Reading a binder interface on RNA 2'-phosphotransferase, variant by variant

The target is RNA 2'-phosphotransferase from Planctomycetota.

Target sequence: MVDSPVWLRDRPVYQPSGFRHGGVTTKVLVWVRLCRMNRRLTKISKYLSFILRHHPESIGLKLDAERWASVAELIEKANASGKSITLEQVQQVVAKNEHRIFSFSDDQARIRCT

Starting binder sequence: SEDEFLEYLDPEQTIEFRYWARILKENGVSRKLRYEVLKKIVLAIISNDDKEEWIRAAEELVAEAIAQ

Co-folded model of the target and the binder:
């Protein structure tokens, strides 16, 4: 049996262009970036609420008897599991608190989801 | 109830979730096991940015549940 060389089996990578270099304005780029940022914070909010409510053990997160978690541990364990969440993002999620589901402790060292 | 998981999902993910819930029910998976499997599917969805990865994870979870 004769093997085909890899370069001979290669298909054209090029597609008919639906993308144009001058087709995206600065205003559109800013809007896309802002939409992506809002979507990211929403995803973080849904992740944090799901973990805290339903599955803290999936990342090895420990909750106390009243379901408070250390913010530092939450960030450490989430990032160890493959996320890239910062303290600033957690603070932004809690500040937005769209459905009033997150609480910080008085010193903000702990977080809970209702 | 399984519907409590919908708040964590966007519209496209909700369609996939309902599909998997239906498949589990049609294959005789108990309500209790179905709830636990669907919870794991949501975890896969929210933990993965890559759609192909969480679909693959969901398919494996459903197949395992049906085989029980």

Every structure and every outcome below is a model's prediction, and none has been tested by experiment.

The first variant makes two edits to the starting binder: Y8S in helix 1 and S47W in helix 3. It is predicted to impair binding, so the starting binder stays the working design, meaning the best version so far and the one each new variant is compared with. There, the binder's Y8 packs against the target's S49, F50 and H54 and hydrogen-bonds to R53 and H54, while S47 only grazes the target's Y47 and K83. The model finds no placement of the variant that it trusts, so the new contacts cannot be read. Serine keeps a hydroxyl but has no ring, which may leave F50 poorly covered. Since the edits came together, neither can be blamed alone.

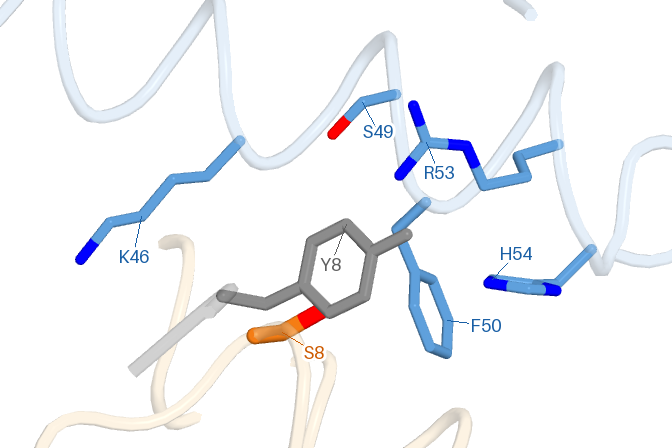
Close-up of Y8S, with the old side chain in gray, the new one in orange, and the target's K46, S49, F50, R53 and H54 in blue. Only one of the repeated predictions is pictured each time, with dashes for its possible hydrogen bonds; the discussion ignores those that don't recur across predictions.

The next variant combines E7D in helix 1, D10N in the loop that follows, and S47G in helix 3. Predicted affinity falls, and the working design is unchanged. In it, the binder's E7 forms a salt bridge with the target's R53, D10 lies at the edge of contact with K46, and S47 lightly touches Y47 and K83. The variant's own placement is uncertain. Aspartate keeps the negative charge of glutamate on a shorter side chain, so it may reach R53 less well, but the three edits cannot be separated.

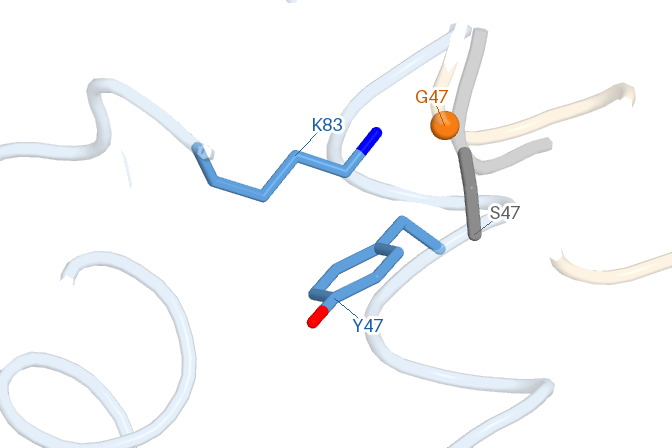
Close-up of S47G, with the target's Y47 and K83.

Three edits follow near the start of the binder: E4H and F5Q in helix 1, and D10A in the loop. The predicted effect is negative, and the working design carries on as before. Its F5 packs on the target's F50, while E4 and D10 make only slight contact with H54 and K46. Once more the variant gets no reliable pose. A likely factor is that glutamine replaces an aromatic ring with a polar amide, a weaker partner for F50, though the edits at positions 4 and 10 may also matter.

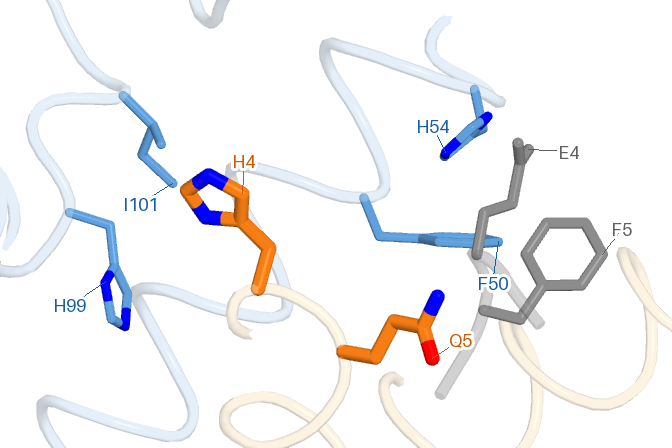
Close-up of E4H and F5Q, the variant laid onto the working design's pose, with the target's F50, H54, H99 and I101.

Another variant brings together E4R in helix 1, D10P in the loop and I46T in helix 3. It is predicted to destabilize the complex and is not carried forward. In the working design, the binder's I46 packs on the target's Y47 and F50, and its backbone hydrogen-bonds to K83. How the variant would sit is unclear to the model. Threonine is more polar than isoleucine, which probably suits the aromatic faces of Y47 and F50 less well. The edits at E4 and D10, both marginal contacts, remain possible contributors.

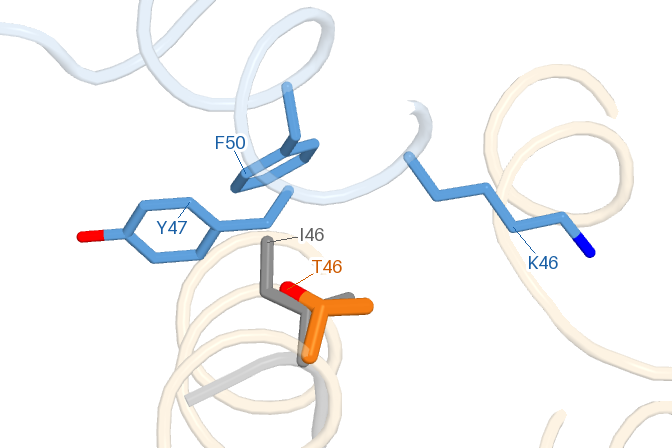
Close-up of I46T, the variant laid onto the working design's pose, with the target's K46, Y47 and F50.

Y8I, in helix 1, is tried by itself. This variant is predicted to impair binding, and Y8 stays. Because nothing else changes, the result belongs to this position. The tyrosine packs on the target's S49, F50 and H54 and hydrogen-bonds to R53 and H54, whereas the isoleucine variant has no dependable pose to compare. Isoleucine is hydrophobic but has neither a ring nor a hydroxyl, so greasiness alone is probably not enough here.

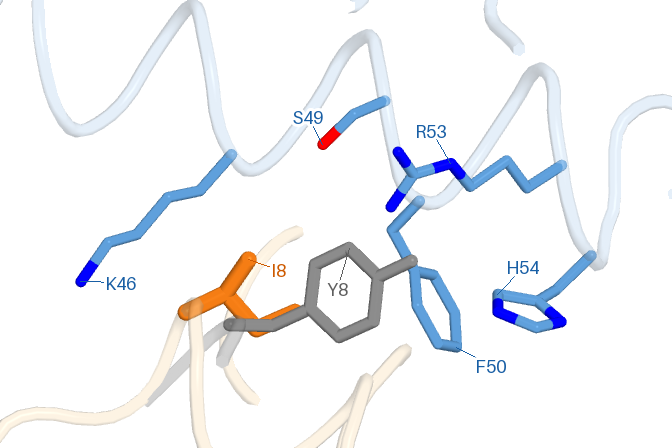
Close-up of Y8I, the variant laid onto the working design's pose, with the target's K46, S49, F50, R53 and H54.

The following variant carries V29L in a loop, and L43F and I46L in helix 3. Predicted affinity rises by a large margin, and this variant becomes the working design. The binder's residue 29 has no steady contact with the target before or after. L43 packed on the target's F50, H55 and S58; F43 packs on F50, I51, S58 and I59. L46 keeps I46's contacts with Y47 and F50 and its backbone hydrogen bond to K83, and adds packing on K46. Elsewhere, E4 now packs on H54 and K39 on H55. The broad aromatic ring at position 43 plausibly suits this largely hydrophobic patch, but the gain belongs to the three edits jointly.

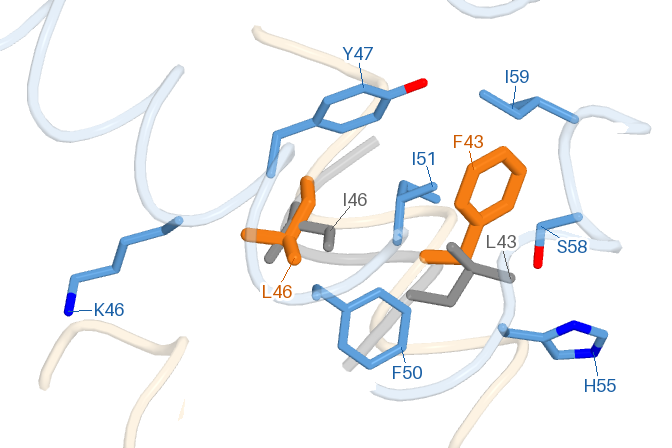
Close-up of L43F and I46L, with the target's K46, Y47, F50, I51, H55, S58 and I59.

From this new base, a variant makes F5H in helix 1, V42G in helix 3 and D49Q in the loop after it. It is predicted to destabilize the complex strongly, and the working design stands. There, the binder's F5 and V42 both pack on the target's F50, and D49 forms a salt bridge with R40. The model cannot place the variant with confidence. Glycine has no side chain to offer F50, which may contribute, but two other contacting residues change at the same time.

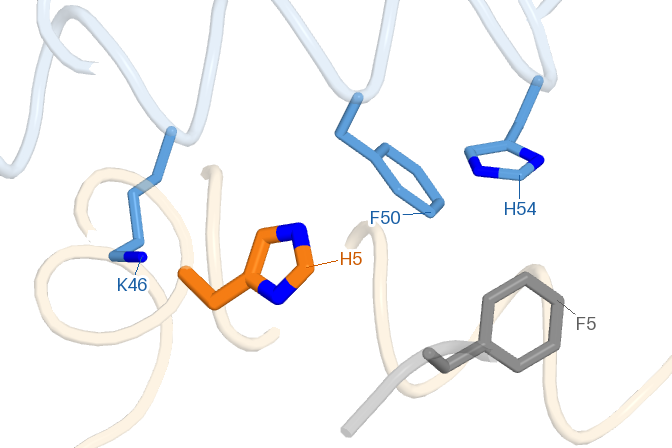
Close-up of F5H, the variant laid onto the working design's pose, with the target's K46, F50 and H54.

K39Q and L46I in helix 3 are now combined with D49S in the loop. The predicted effect is strongly negative, and none of the three is kept. In the working design, the binder's K39 packs on the target's F50 and H55, L46 packs on K46, Y47 and F50, and D49 pairs with R40. No trustworthy pose emerges for the variant. Serine is uncharged and so cannot replace the salt bridge to R40, a probable part of the loss. L46I restores the starting residue, but its own share is unknown.

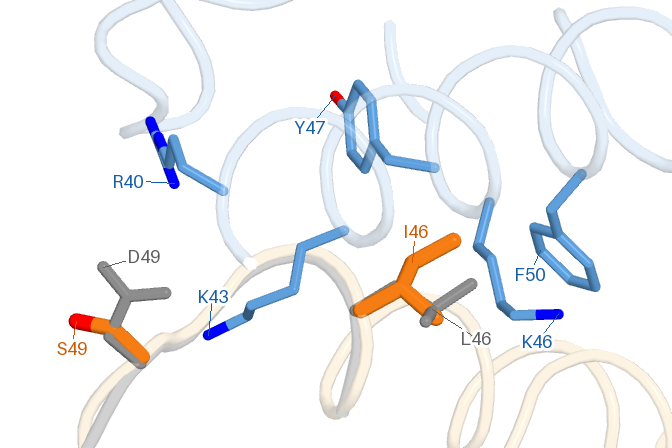
Close-up of L46I and D49S, the variant laid onto the working design's pose, with the target's R40, K43, K46, Y47 and F50.

The next set is K32E and S47T in helix 3, with E52A in helix 4. This variant is predicted to improve binding and becomes the working design. Binder residues 32 and 52 have no steady contact with the target in either version. At position 47, serine lightly touched the target's Y47 and K83; threonine touches those two and also S81 and G82. Its extra methyl group may account for the wider contact, although the benefit cannot be assigned to S47T alone.

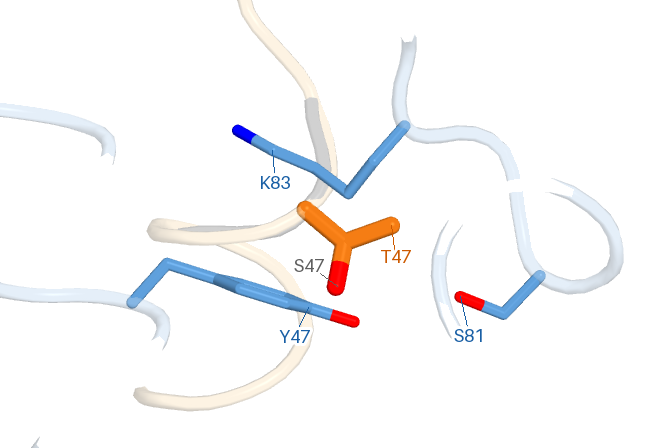
Close-up of S47T, with the target's Y47, S81 and K83.

Position 47 changes again, this time alone, with T47E. Predicted affinity falls sharply, and T47 is retained. The binder's glutamate still lightly touches the target's Y47, S81 and K83 but no longer G82, and the backbone hydrogen bond from the binder's E7 to K46 disappears. A negative charge near K83 might have been expected to help, so simple charge pairing does not explain this result, and the modest contact changes do not account for its size.

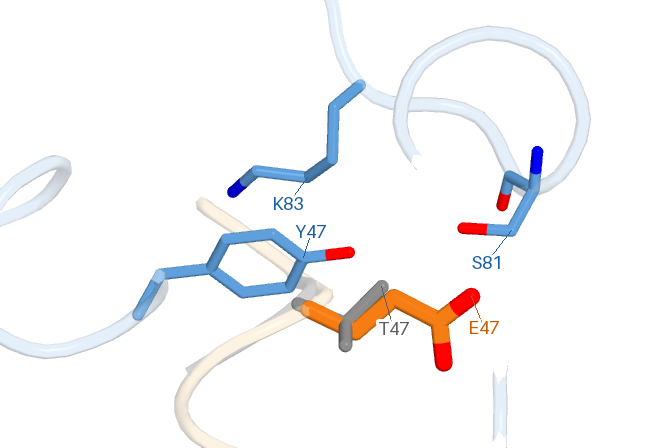
Close-up of T47E, the working design laid onto the variant's pose, with the target's Y47, S81 and K83.

Two edits away from the interface come next: Y19R in helix 2 and A57K in helix 4. The variant is predicted to stabilize the complex, and it is carried forward as the working design. Neither binder residue has a steady contact with the target before or after, and E7's backbone hydrogen bond to K46 is again missing. The contacts therefore do not explain the gain. They also show that losing this hydrogen bond need not go with a worse prediction.

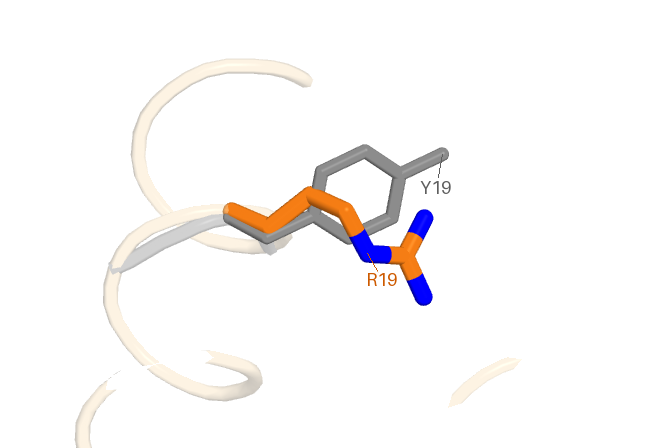
Close-up of Y19R, the earlier working design laid onto the variant's pose, with no target residue close enough to be drawn.

Another variant joins Y8K in helix 1, L9V at the start of the loop and K39I in helix 3. It is predicted to impair binding severely, and the working design is left alone. In that design, the binder's Y8 packs on the target's K46, S49, F50 and H54 and hydrogen-bonds to H54; L9 brushes K46, and K39 packs on F50 and H55. The variant's position on the target is not resolved with confidence. Lysine at position 8 would put a positive charge near the target's K46 and R53, a plausible source of repulsion, but the edits are not isolated.

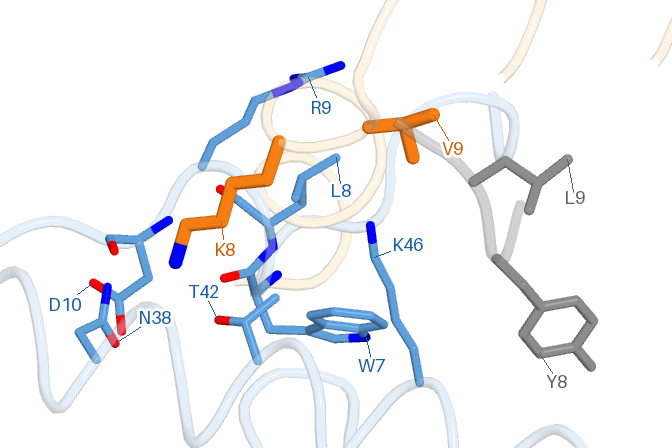
Close-up of Y8K and L9V, the variant laid onto the working design's pose, with the target's W7, L8, R9, D10, N38, T42 and K46.

E4R and Y8H in helix 1 are tested together with L46A in helix 3. Predicted affinity drops steeply, and the variant is set aside. The working design's L46 packs on the target's K46, Y47 and F50 while its backbone hydrogen-bonds to K83; Y8 keeps the contacts just described, and E4 lies close to H54. The model offers no firm pose for the replacement. Alanine is much smaller than leucine and probably covers less of Y47 and F50, but the changes at positions 4 and 8 are equally open to suspicion.

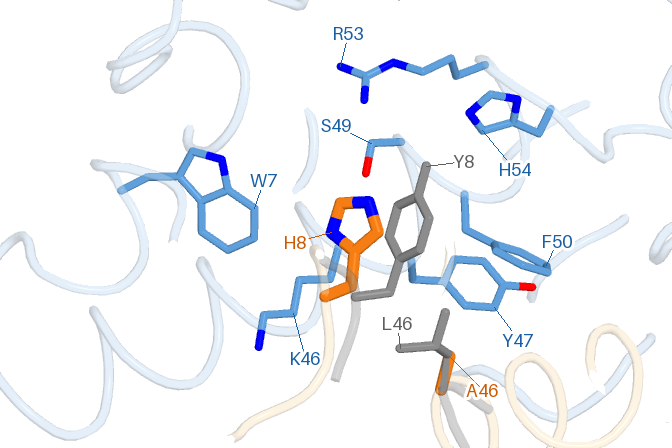
Close-up of Y8H and L46A, the variant laid onto the working design's pose, with the target's W7, K46, Y47, S49, F50, R53 and H54.

L9W is a single edit at the start of the binder's first loop. The predicted effect is strongly negative, and L9 remains. This leucine makes only light contact with the target's K46, yet with tryptophan in its place the model loses confidence in how the binder sits. Tryptophan is far bulkier, so crowding is a reasonable guess, though without a reliable pose it stays a guess.

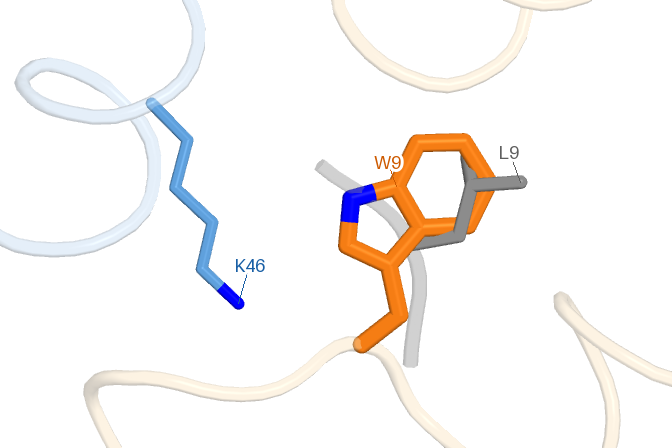
Close-up of L9W, with the target's K46.

F5V in helix 1, L9P in the loop and L46I in helix 3 make up the next variant. It is predicted to destabilize the complex strongly, so the working design does not change. There, the binder's F5 packs on the target's F50, and L46 packs on K46, Y47 and F50. The variant's pose is again too uncertain to interpret. Valine is hydrophobic but lacks the aromatic ring of phenylalanine, which may weaken the pairing with F50. The separate effects of L9P and L46I are unknown.

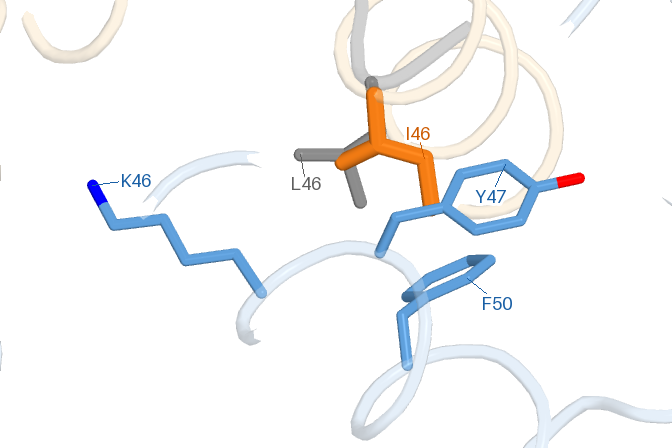
Close-up of L46I, the variant laid onto the working design's pose, with the target's K46, Y47 and F50.

K39Y, in helix 3, is made alone. This variant is predicted to improve binding, and it becomes the working design. K39 packed on the target's F50 and H55. Y39 keeps both contacts, adds packing on S58, and its side chain hydrogen-bonds to S58 and to the backbone of H55. Elsewhere, E7's backbone hydrogen bond to K46 returns and the binder's Y35 hydrogen-bonds to H55, while F43 no longer packs on S58. Tyrosine joins an aromatic ring to a hydroxyl, which likely suits a spot where F50 lies beside polar groups.

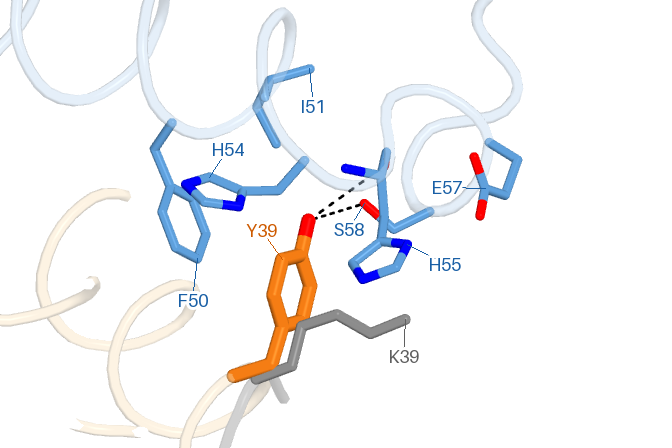
Close-up of K39Y, with the target's F50, I51, H54, H55, E57 and S58.

T47S, also in helix 3, is again a single edit. Predicted affinity falls, and threonine is kept. In the working design, the binder's T47 packs on the target's G82; serine only skims Y47, G82 and K83. F43 gains packing on Y47 and S58, but Y39 loses its packing on F50 and its hydrogen bonds to S58 and the backbone of H55. Serine lacks threonine's methyl group, which probably explains the weaker contact with G82; why Y39 shifts as well is less clear.

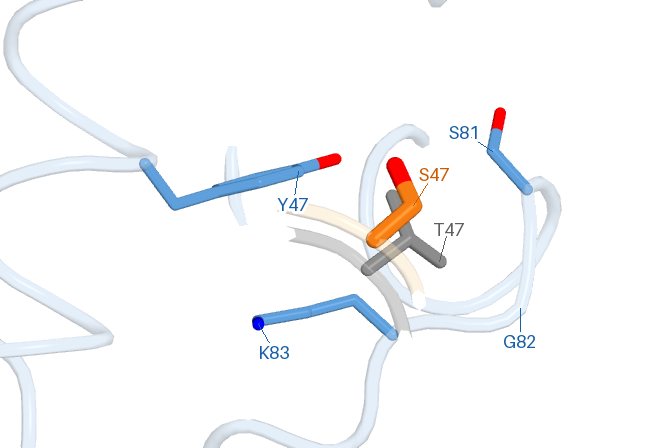
Close-up of T47S, with the target's Y47, S81, G82 and K83.

That closes the series, and the best design overall is the one that gained K39Y. It differs from the starting binder by Y19R, V29L, K32E, K39Y, L43F, I46L, S47T, E52A and A57K, and its predicted affinity is far higher.

Best binder sequence: SEDEFLEYLDPEQTIEFRRWARILKENGLSRELRYEVLYKIVFAILTNDDKAEWIRKAEELVAEAIAQ

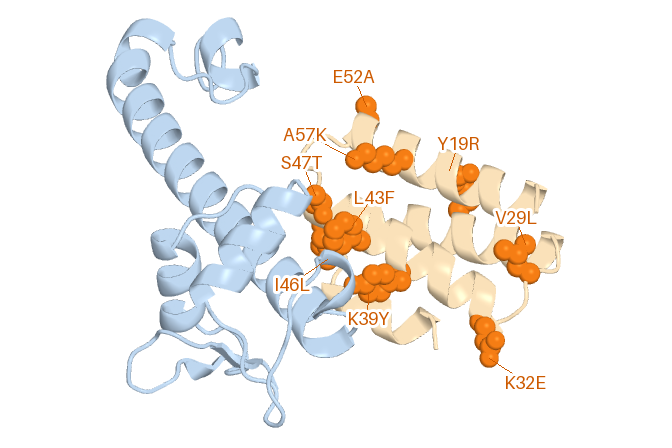
The whole final complex, with the target in pale blue, the binder in pale orange, and the side chains that differ from the start as orange spheres.

What this target wants from a binder, according to these predictions, is a mostly hydrophobic and aromatic surface gathered around its F50. The binder's F5, Y8, Y39, V42, F43 and L46 all pack there. The clearest evidence is at positions 8 and 39, where single edits favor tyrosine: Y8I is predicted to hurt and K39Y to help. Phenylalanine at 43 and leucine at 46 arrived together in a much improved variant, so they are favored as a pair, with their separate shares unknown. Keeping F5 and V42 is also favored, though each was replaced only alongside other edits.

Around that center, the predictions favor acids facing the target's basic residues: E7 toward R53, and D49 toward R40 and K43. Their replacements also came only in groups, so this advice is less certain. Position 47, near G82, favors threonine, since changing it alone to serine or glutamate is predicted to weaken binding. Position 9 touches little, yet tryptophan there is best avoided.

The other things to avoid are trading Y8 for a side chain without both its ring and its hydroxyl, and assuming that a hydrophobic residue will do wherever an aromatic one sits. Edits away from the interface deserve an open mind: Y19R and A57K together are predicted to help, for reasons the contacts do not reveal.